Mutating a minibinder against a Dehalococcoidia ester cyclase

The target is an ester cyclase from Dehalococcoidia, possibly a single domain of it: MSLEENKKLVADFFNAMKVADLETLDKITTDDFAFKPMIGEGGLKKEAFMKMIGGVLGAFSDHTNRIDDIVAEGDKVSVRMTVTGVHTGQWGKFAPTGKSFKIAECFFLRIENGRIAEYMGIKDALGQYQQLGILPPNDEIG

The starting minibinder is: SEEMTVEELVEYAGELTYEITGSPALAKLLVKAVREEIEEEGLDDPDDAEEIKIYIYPLLFFP

Backbone model:
């Protein structure tokens, strides 16, 4: 596949993730697909990943994913994204705050035979928790 | 991914959070959240390791 086709595939992946379109996610990922943290150990294989995505919707409304930069080379695609949402539903143990967030997220993906084989990500999690008022701003931490 | 014991998963949650964010405060918060989920749902078996990951990964990586 061309580098432009790889970029489109990755854009389609994030759109499907945003709305938990599990049918599309299944079609555009390899059988041995895995999600991995960009730093640290761990990850989820395809079946567990799909179960996770299927259960995630509801915590945030007005959710947006804006691709700010996308670069492809060889079988790799890298994405810089601005993500927004409003905390209007239960998020793990965190009751809705009614507050909004706007954070950066970065991803690195590997394409294999026209499908996504590996998806690595990192987000500004500390900033998100602070913007939601779950943790205080940095000048008030500790 | 390898299966981990419940206590290894709690420790993993704290270590991963700290590696990603540099925040001891957020690491403590998510360790507490994971412990509470384990107790509330009765996830005290090594076979429950995947469910704990399904619980915490949205809190660190999504959306």

All structures and effects described here come from computation, not from experiment.

The first step changes the binder's Glu19 to Ser, Ser23 to Lys and Lys53 to Leu. On the target, Glu19 grazes Ile39 and Gly40, Ser23 rests against Leu126, and Lys53 lies along Leu44. Under these mutations, predicted affinity moves sharply downward. Lys23 still reaches Leu126, but Leu53 only brushes Gly43 and Leu44. The shorter, branched leucine may fit this loop poorly, though any of the three could be responsible. The starting design remains the current lead.

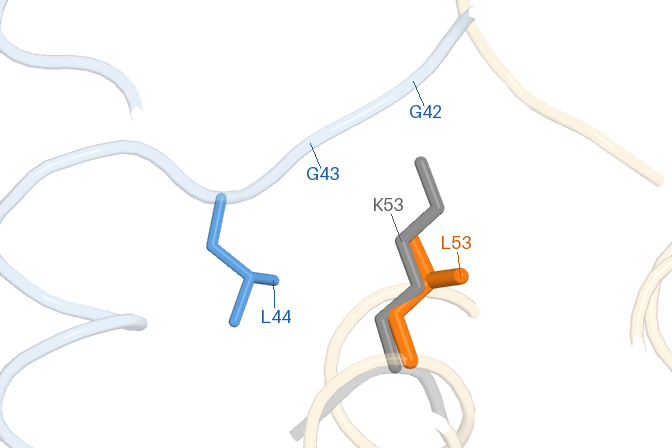
Lys53 to Leu near the target's Gly42, Gly43 and Leu44, with the old side chain gray, the new one orange and target residues blue. In every panel, a dashed line is a polar contact in that particular model; the text follows the consensus of the predictions, so the two can differ.

Next, Phe61 in the binder's third helix changes to Gln. Its ring sits against the target's Phe35 and Pro37. Predicted affinity for this variant goes down steeply, and the model cannot place the binder reliably. A polar amide is probably a poor partner for these two nonpolar strand residues.

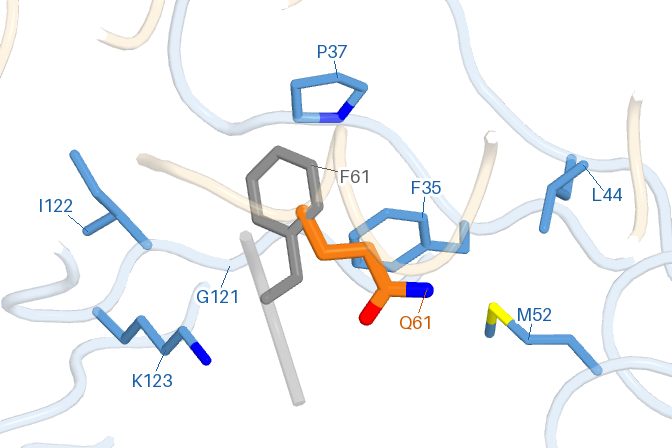
Phe61 to Gln, overlaid on the earlier design's pose, with target residues including Phe35 and Pro37.

Glu40, in the binder's second helix, forms a salt bridge with the target's Lys93, and this step changes it to Asp. The predicted direction for binding is upward. Asp40 keeps the bridge, while the binder's Leu30 loses contact with the target's Phe94. A shorter acid may hold the same charge pair with less flexibility, but the contacts do not establish this. The variant becomes the current lead.

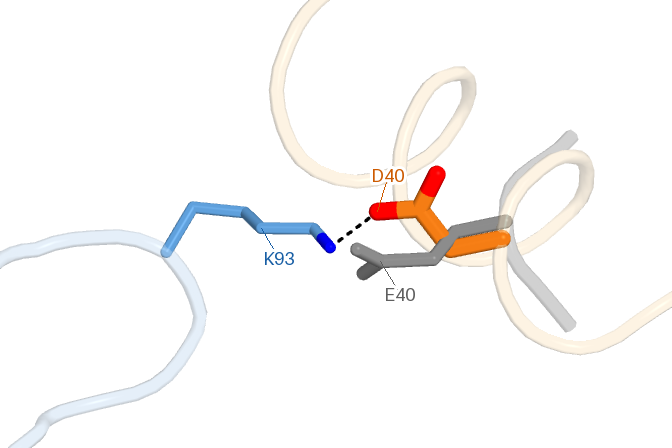
Glu40 to Asp beside the target's Lys93.

The binder now receives Glu19 to Pro, Ser23 to Ala and Glu51 to Met. Glu19 skims the target's Ile39 and Gly40, Ser23 meets its Leu126, and Glu51 pairs with its Lys51. In the computed evaluation, the combination hurts binding badly. Ala23 keeps its contact, but the salt bridge disappears and Met51 finds no lasting partner. Proline may also distort the first helix, where Tyr12 and Thr21 lose packing. These causes cannot be separated, and the set is discarded.

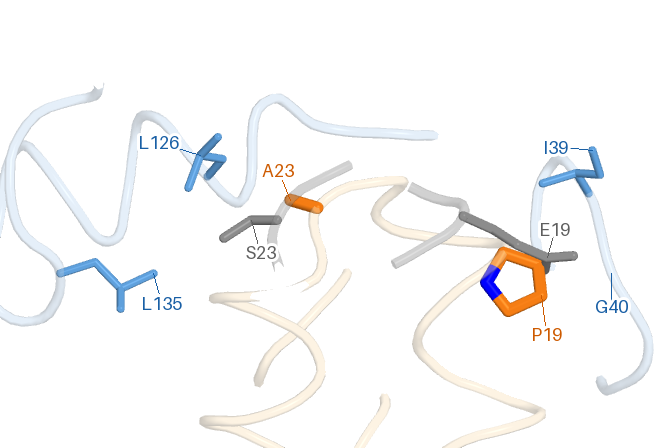
Ser23 to Ala and Glu19 to Pro, with the target's Ile39, Gly40, Leu126 and Leu135.

This step combines Leu30 to Glu, Lys53 to Glu and Tyr55 to Phe in the binder. Leu30 touches the target's Tyr129. Lys53 hydrogen-bonds to the backbone of Gly43 and lies against Leu44, while Tyr55 covers Gly92 and bonds to the backbone of Lys93. According to the prediction, the binder becomes much worse at holding the target, and no dependable complex emerges. Putting acids beside nonpolar side chains and removing two hydrogen-bond donors are both plausible costs.

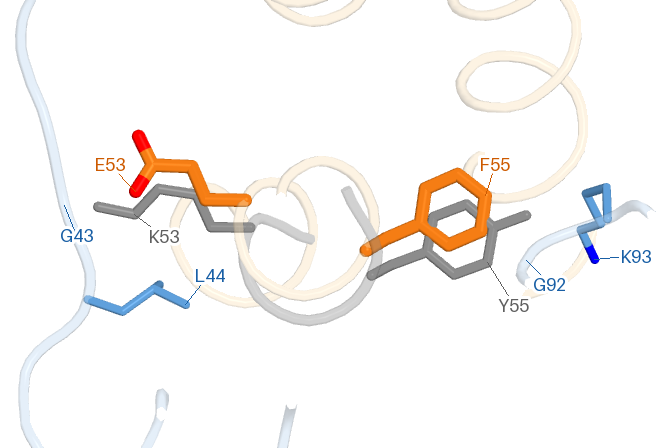
Tyr55 to Phe and Lys53 to Glu, with the target's Gly43, Leu44, Gly92 and Lys93.

The binder's Lys53, still engaged with the target's Gly43 and Leu44, now changes to Arg alone. Under this mutation, modelled affinity moves downward. Arg53 makes only glancing contact, the hydrogen bond is gone, and the binder's Thr21 and Leu26 lose the target's Leu126. Since the positive charge is preserved, lysine's slim shape and reach probably matter here.

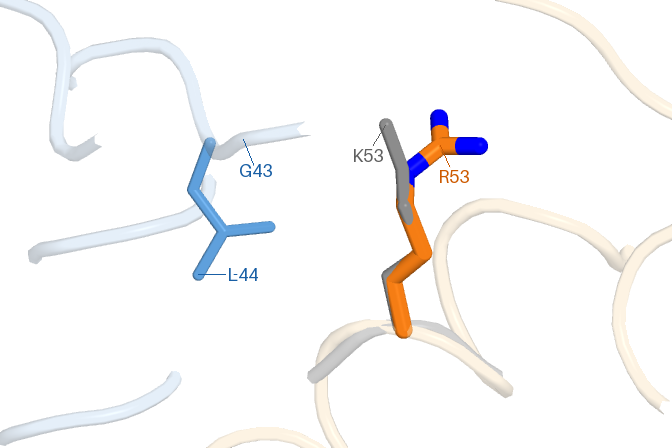
Lys53 to Arg near the target's Gly43 and Leu44.

Three mutations in the binder's third helix follow: Ile54 to Met, Leu59 to Met and Phe61 to Tyr. Ile54 contacts the target's Leu44, Ala48, Lys51 and Met52. Leu59 nestles against Trp91 and Phe94, and Phe61 against Phe35 and Pro37. Predicted affinity for the variant goes down. Tyr61 adds contacts with Gly121 and Ile122, but Met54 loses Lys51, and Met59 loses both aromatic partners while keeping its backbone bond to Tyr129. Flexible methionines may fill these sites less snugly, although neither is tested alone.

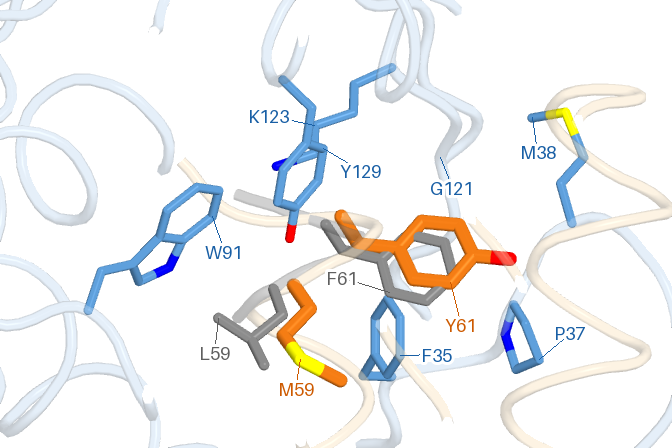
Phe61 to Tyr and Leu59 to Met, with target residues including Phe35, Pro37, Trp91 and Tyr129.

The next step changes the binder's Tyr12 to Phe, Tyr57 to Trp and Phe61 to Asp. Tyr12 leans on the target's Glu41 and hydrogen-bonds to its backbone. Tyr57 does likewise with Gly43 and also touches Phe35 and Leu44, while Phe61 meets Phe35 and Pro37. The computed direction for binding is steeply downward, with no trustworthy placement of the binder. A charge on the patch that already disfavored glutamine is a likely cause, but both tyrosine hydroxyls vanish too.

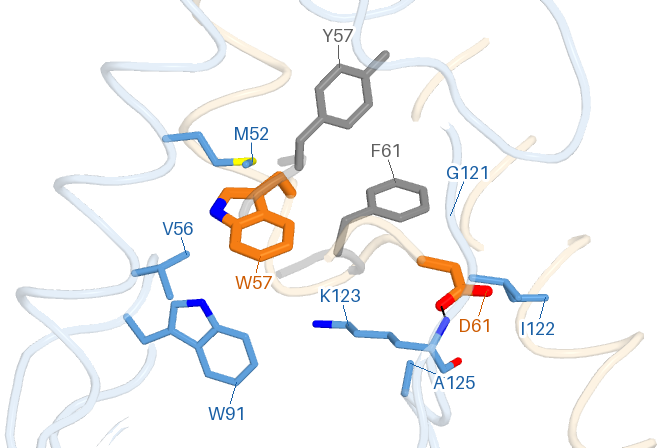
Tyr57 to Trp and Phe61 to Asp, with target residues including Met52, Val56, Trp91 and Lys123.

Tyr12, the first-helix residue that both leans on and bonds to the target's Glu41, now changes to Trp. Evaluated in the model, this hurts binding. Trp12 keeps a hydrogen bond to the Glu41 backbone but no longer lies closely against that residue. The bond alone seems insufficient, and the larger ring may suit the loop less well.

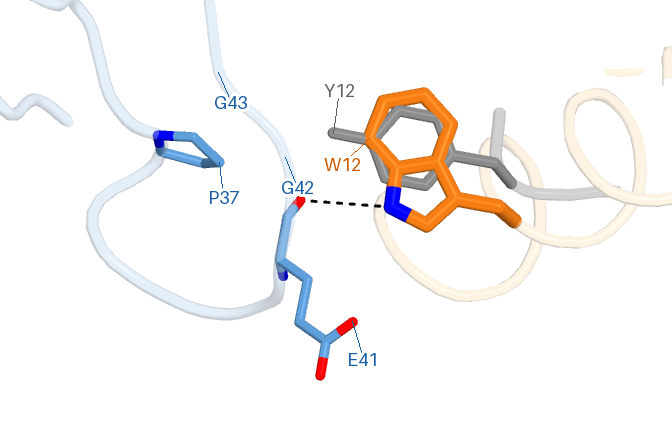
Tyr12 to Trp, with the target's Pro37, Glu41, Gly42 and Gly43.

Pro58, in the binder's third helix, touches the target's Met52 and Val56, and this step changes it to Gly. According to the prediction, the binder becomes better at holding the target. Gly58 forms a backbone hydrogen bond with the target's Trp91, and the binder's Phe62 gains Ile53 and Val56 while giving up Tyr119. Removing the proline ring probably frees the backbone and lets Phe62 settle against the target helix. This variant, carrying Asp40 and Gly58, becomes the current lead.

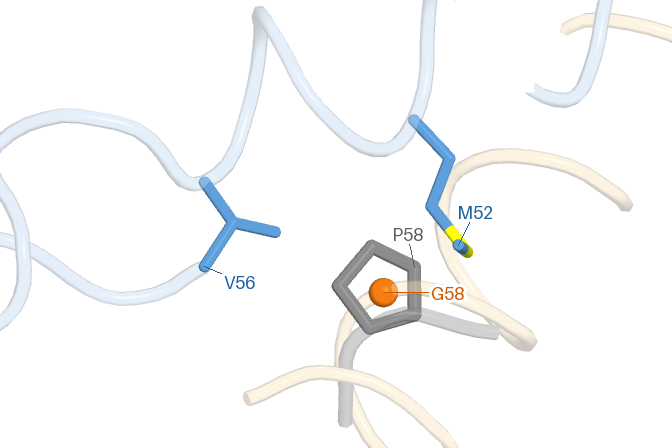
Pro58 to Gly beside the target's Met52 and Val56.

The binder next takes Ile20 to Lys, Leu59 to Met and Phe62 to Leu. Ile20 touches the target's Ile122, and Leu59 its Trp91 and Phe94. Phe62, in the binder's tail, sits among the target's Met17, Met52, Ile53, Val56 and His63. Under these mutations, expected affinity moves far downward. Lys20 brings a charge against Ile122, Met59 trades Trp91 for Gly92, and Leu62 loses Met17 and His63. Poorer nonpolar contact is a reasonable explanation, though it cannot be assigned to one position.

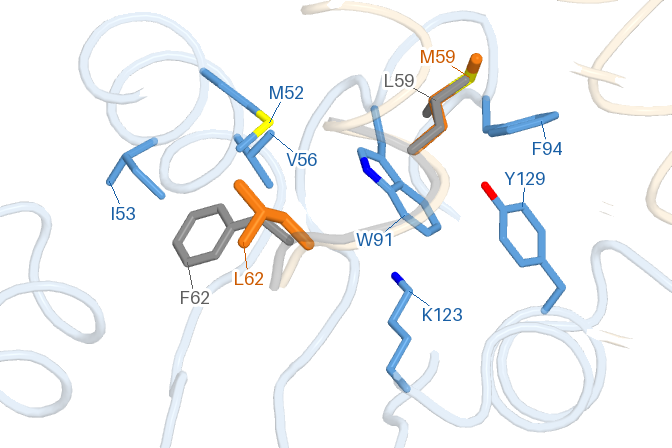
Phe62 to Leu and Leu59 to Met, with target residues including Met52, Val56, Trp91 and Phe94.

This step changes the binder's Tyr12, still paired with the target's Glu41, to Val. Predicted affinity for the variant goes down. Val12 has no persistent partner, and the nearby binder residue Leu16 slips off the target's Pro37. Taken with the tryptophan result, this suggests that tyrosine works by supplying both a hydrogen bond and a ring that fits.

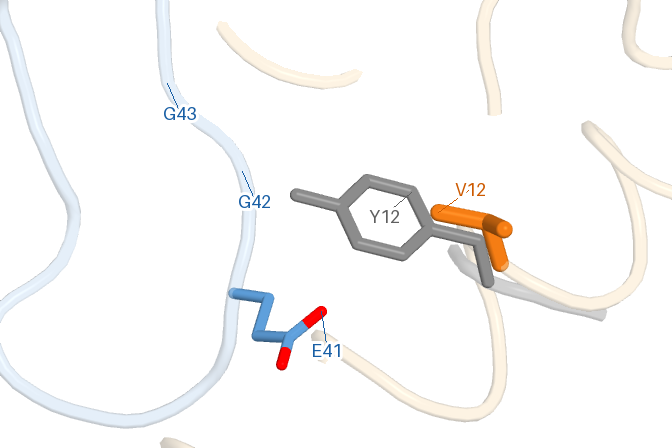
Tyr12 to Val near the target's Glu41, Gly42 and Gly43.

Leu30, in the binder's second helix, only grazes the target's Tyr129 in the current lead, and now changes to Ile. The prediction shows no clear shift in binding. Ile30 makes firmer contact with Tyr129, yet the two similar side chains appear interchangeable here. Leucine stays.

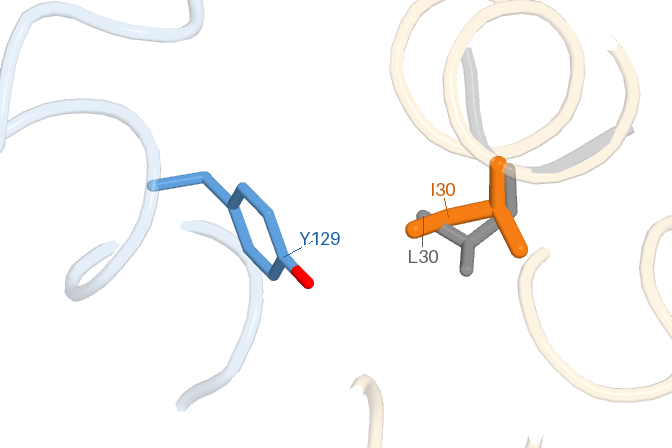
Leu30 to Ile beside the target's Tyr129.

Leu16, in the binder's first helix, rests on the target's Pro37, and this step changes it to Gly. In the computed evaluation, the mutation hurts binding severely and leaves the binder's position uncertain. Glycine removes the nonpolar contact and may also destabilize the helix that presents Tyr12 and Ile20.

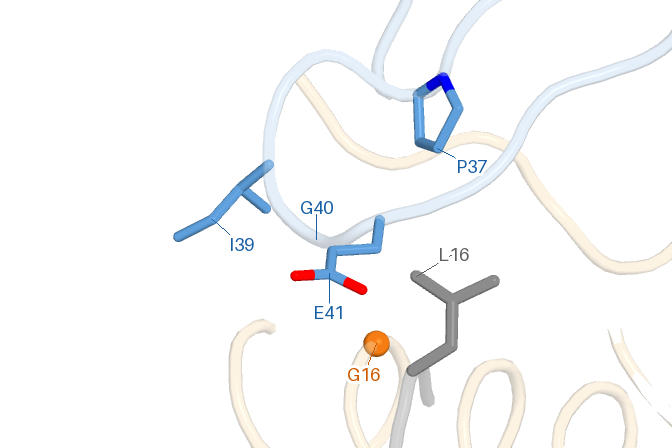
Leu16 to Gly, overlaid on the earlier design's pose, with the target's Pro37, Ile39, Gly40 and Glu41.

The binder's Phe62, which contacts the target's Met17, Met52, Ile53, Val56 and His63, now changes to Leu alone. According to the prediction, the binder is about as good as before at holding the target. Leu62 keeps Met52, Ile53 and Val56 and adds a backbone bond to Lys123, as the binder's Pro63 loses one. A ring therefore seems optional here, and the earlier loss involving Leu62 probably depended on Lys20, Met59 or their combination with it. The current lead is unchanged.

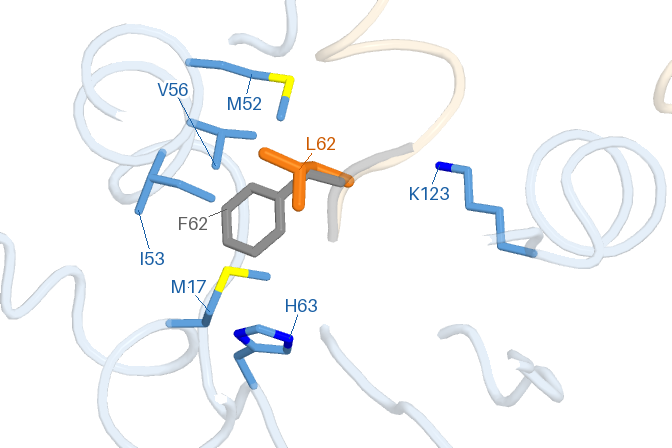
Phe62 to Leu, with the target's Met17, Met52, Ile53, Val56, His63 and Lys123.

This step changes the binder's Tyr55 to Phe, Phe61 to Leu and Phe62 to Tyr. Tyr55 covers the target's Gly92 and bonds to the Lys93 backbone, Phe61 meets Phe35 and Pro37, and Phe62 occupies the site around Met52 and Val56. Under these mutations, predicted affinity moves upward. Phe55 gives up the hydrogen bond but lies against both Gly92 and Lys93, and Leu61 keeps Pro37. Tyr62 touches Met52, Val56 and His63 and bonds through its backbone to Lys123, while the binder's Pro63 gains the target's Met17. The tail may be seated better, but no single mutation can take the credit. All three are carried forward.

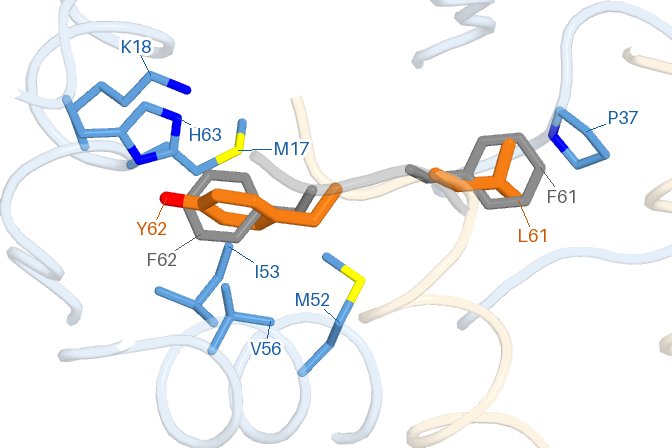
Phe62 to Tyr and Phe61 to Leu, with target residues including Met17, Pro37, Met52, Val56 and His63.

This variant is the best design overall, predicted to bind far better than the start and with a confidently modelled interface. It carries Glu40 to Asp, Tyr55 to Phe, Pro58 to Gly, Phe61 to Leu and Phe62 to Tyr.

Its sequence is: SEEMTVEELVEYAGELTYEITGSPALAKLLVKAVREEIEDEGLDDPDDAEEIKIFIYGLLLYP

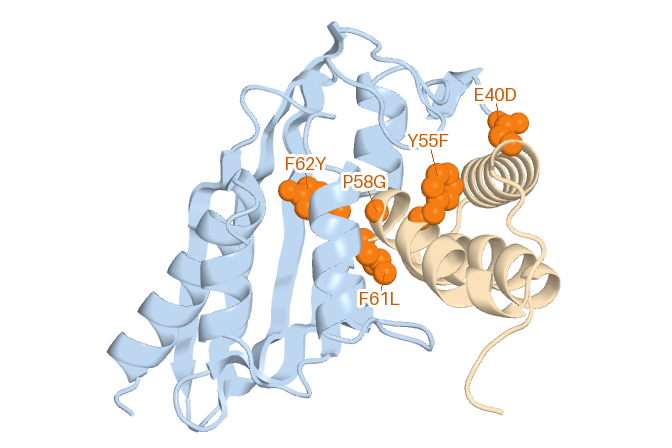
The final complex, with the target pale blue, the binder pale orange and side chains that differ from the start as orange spheres.

For this target, the predictions favor a largely nonpolar interface with well-placed polar links. Binder positions 16 and 61 need hydrophobic side chains against the target's Pro37, and position 62 accepts leucine or an aromatic ring near Met52 and Val56. Glycine is preferred to proline at 58. Tyr12 and Lys53 suit the target loop from Glu41 to Leu44, where each combines close contact with a hydrogen bond to the backbone. An acid at 40, preferably Asp, pairs with the target's Lys93. The binder's Ile20, Leu26, Leu29, Ile54, Tyr57 and Leu59 supply further contact, though none is tested alone.

The predictions argue against a polar residue at 61, glycine at 16, and replacing Tyr12 or Lys53, even with similar residues. Charges at 20 or 30 and methionine at 59 appear only in combinations predicted to bind worse, so they call for caution.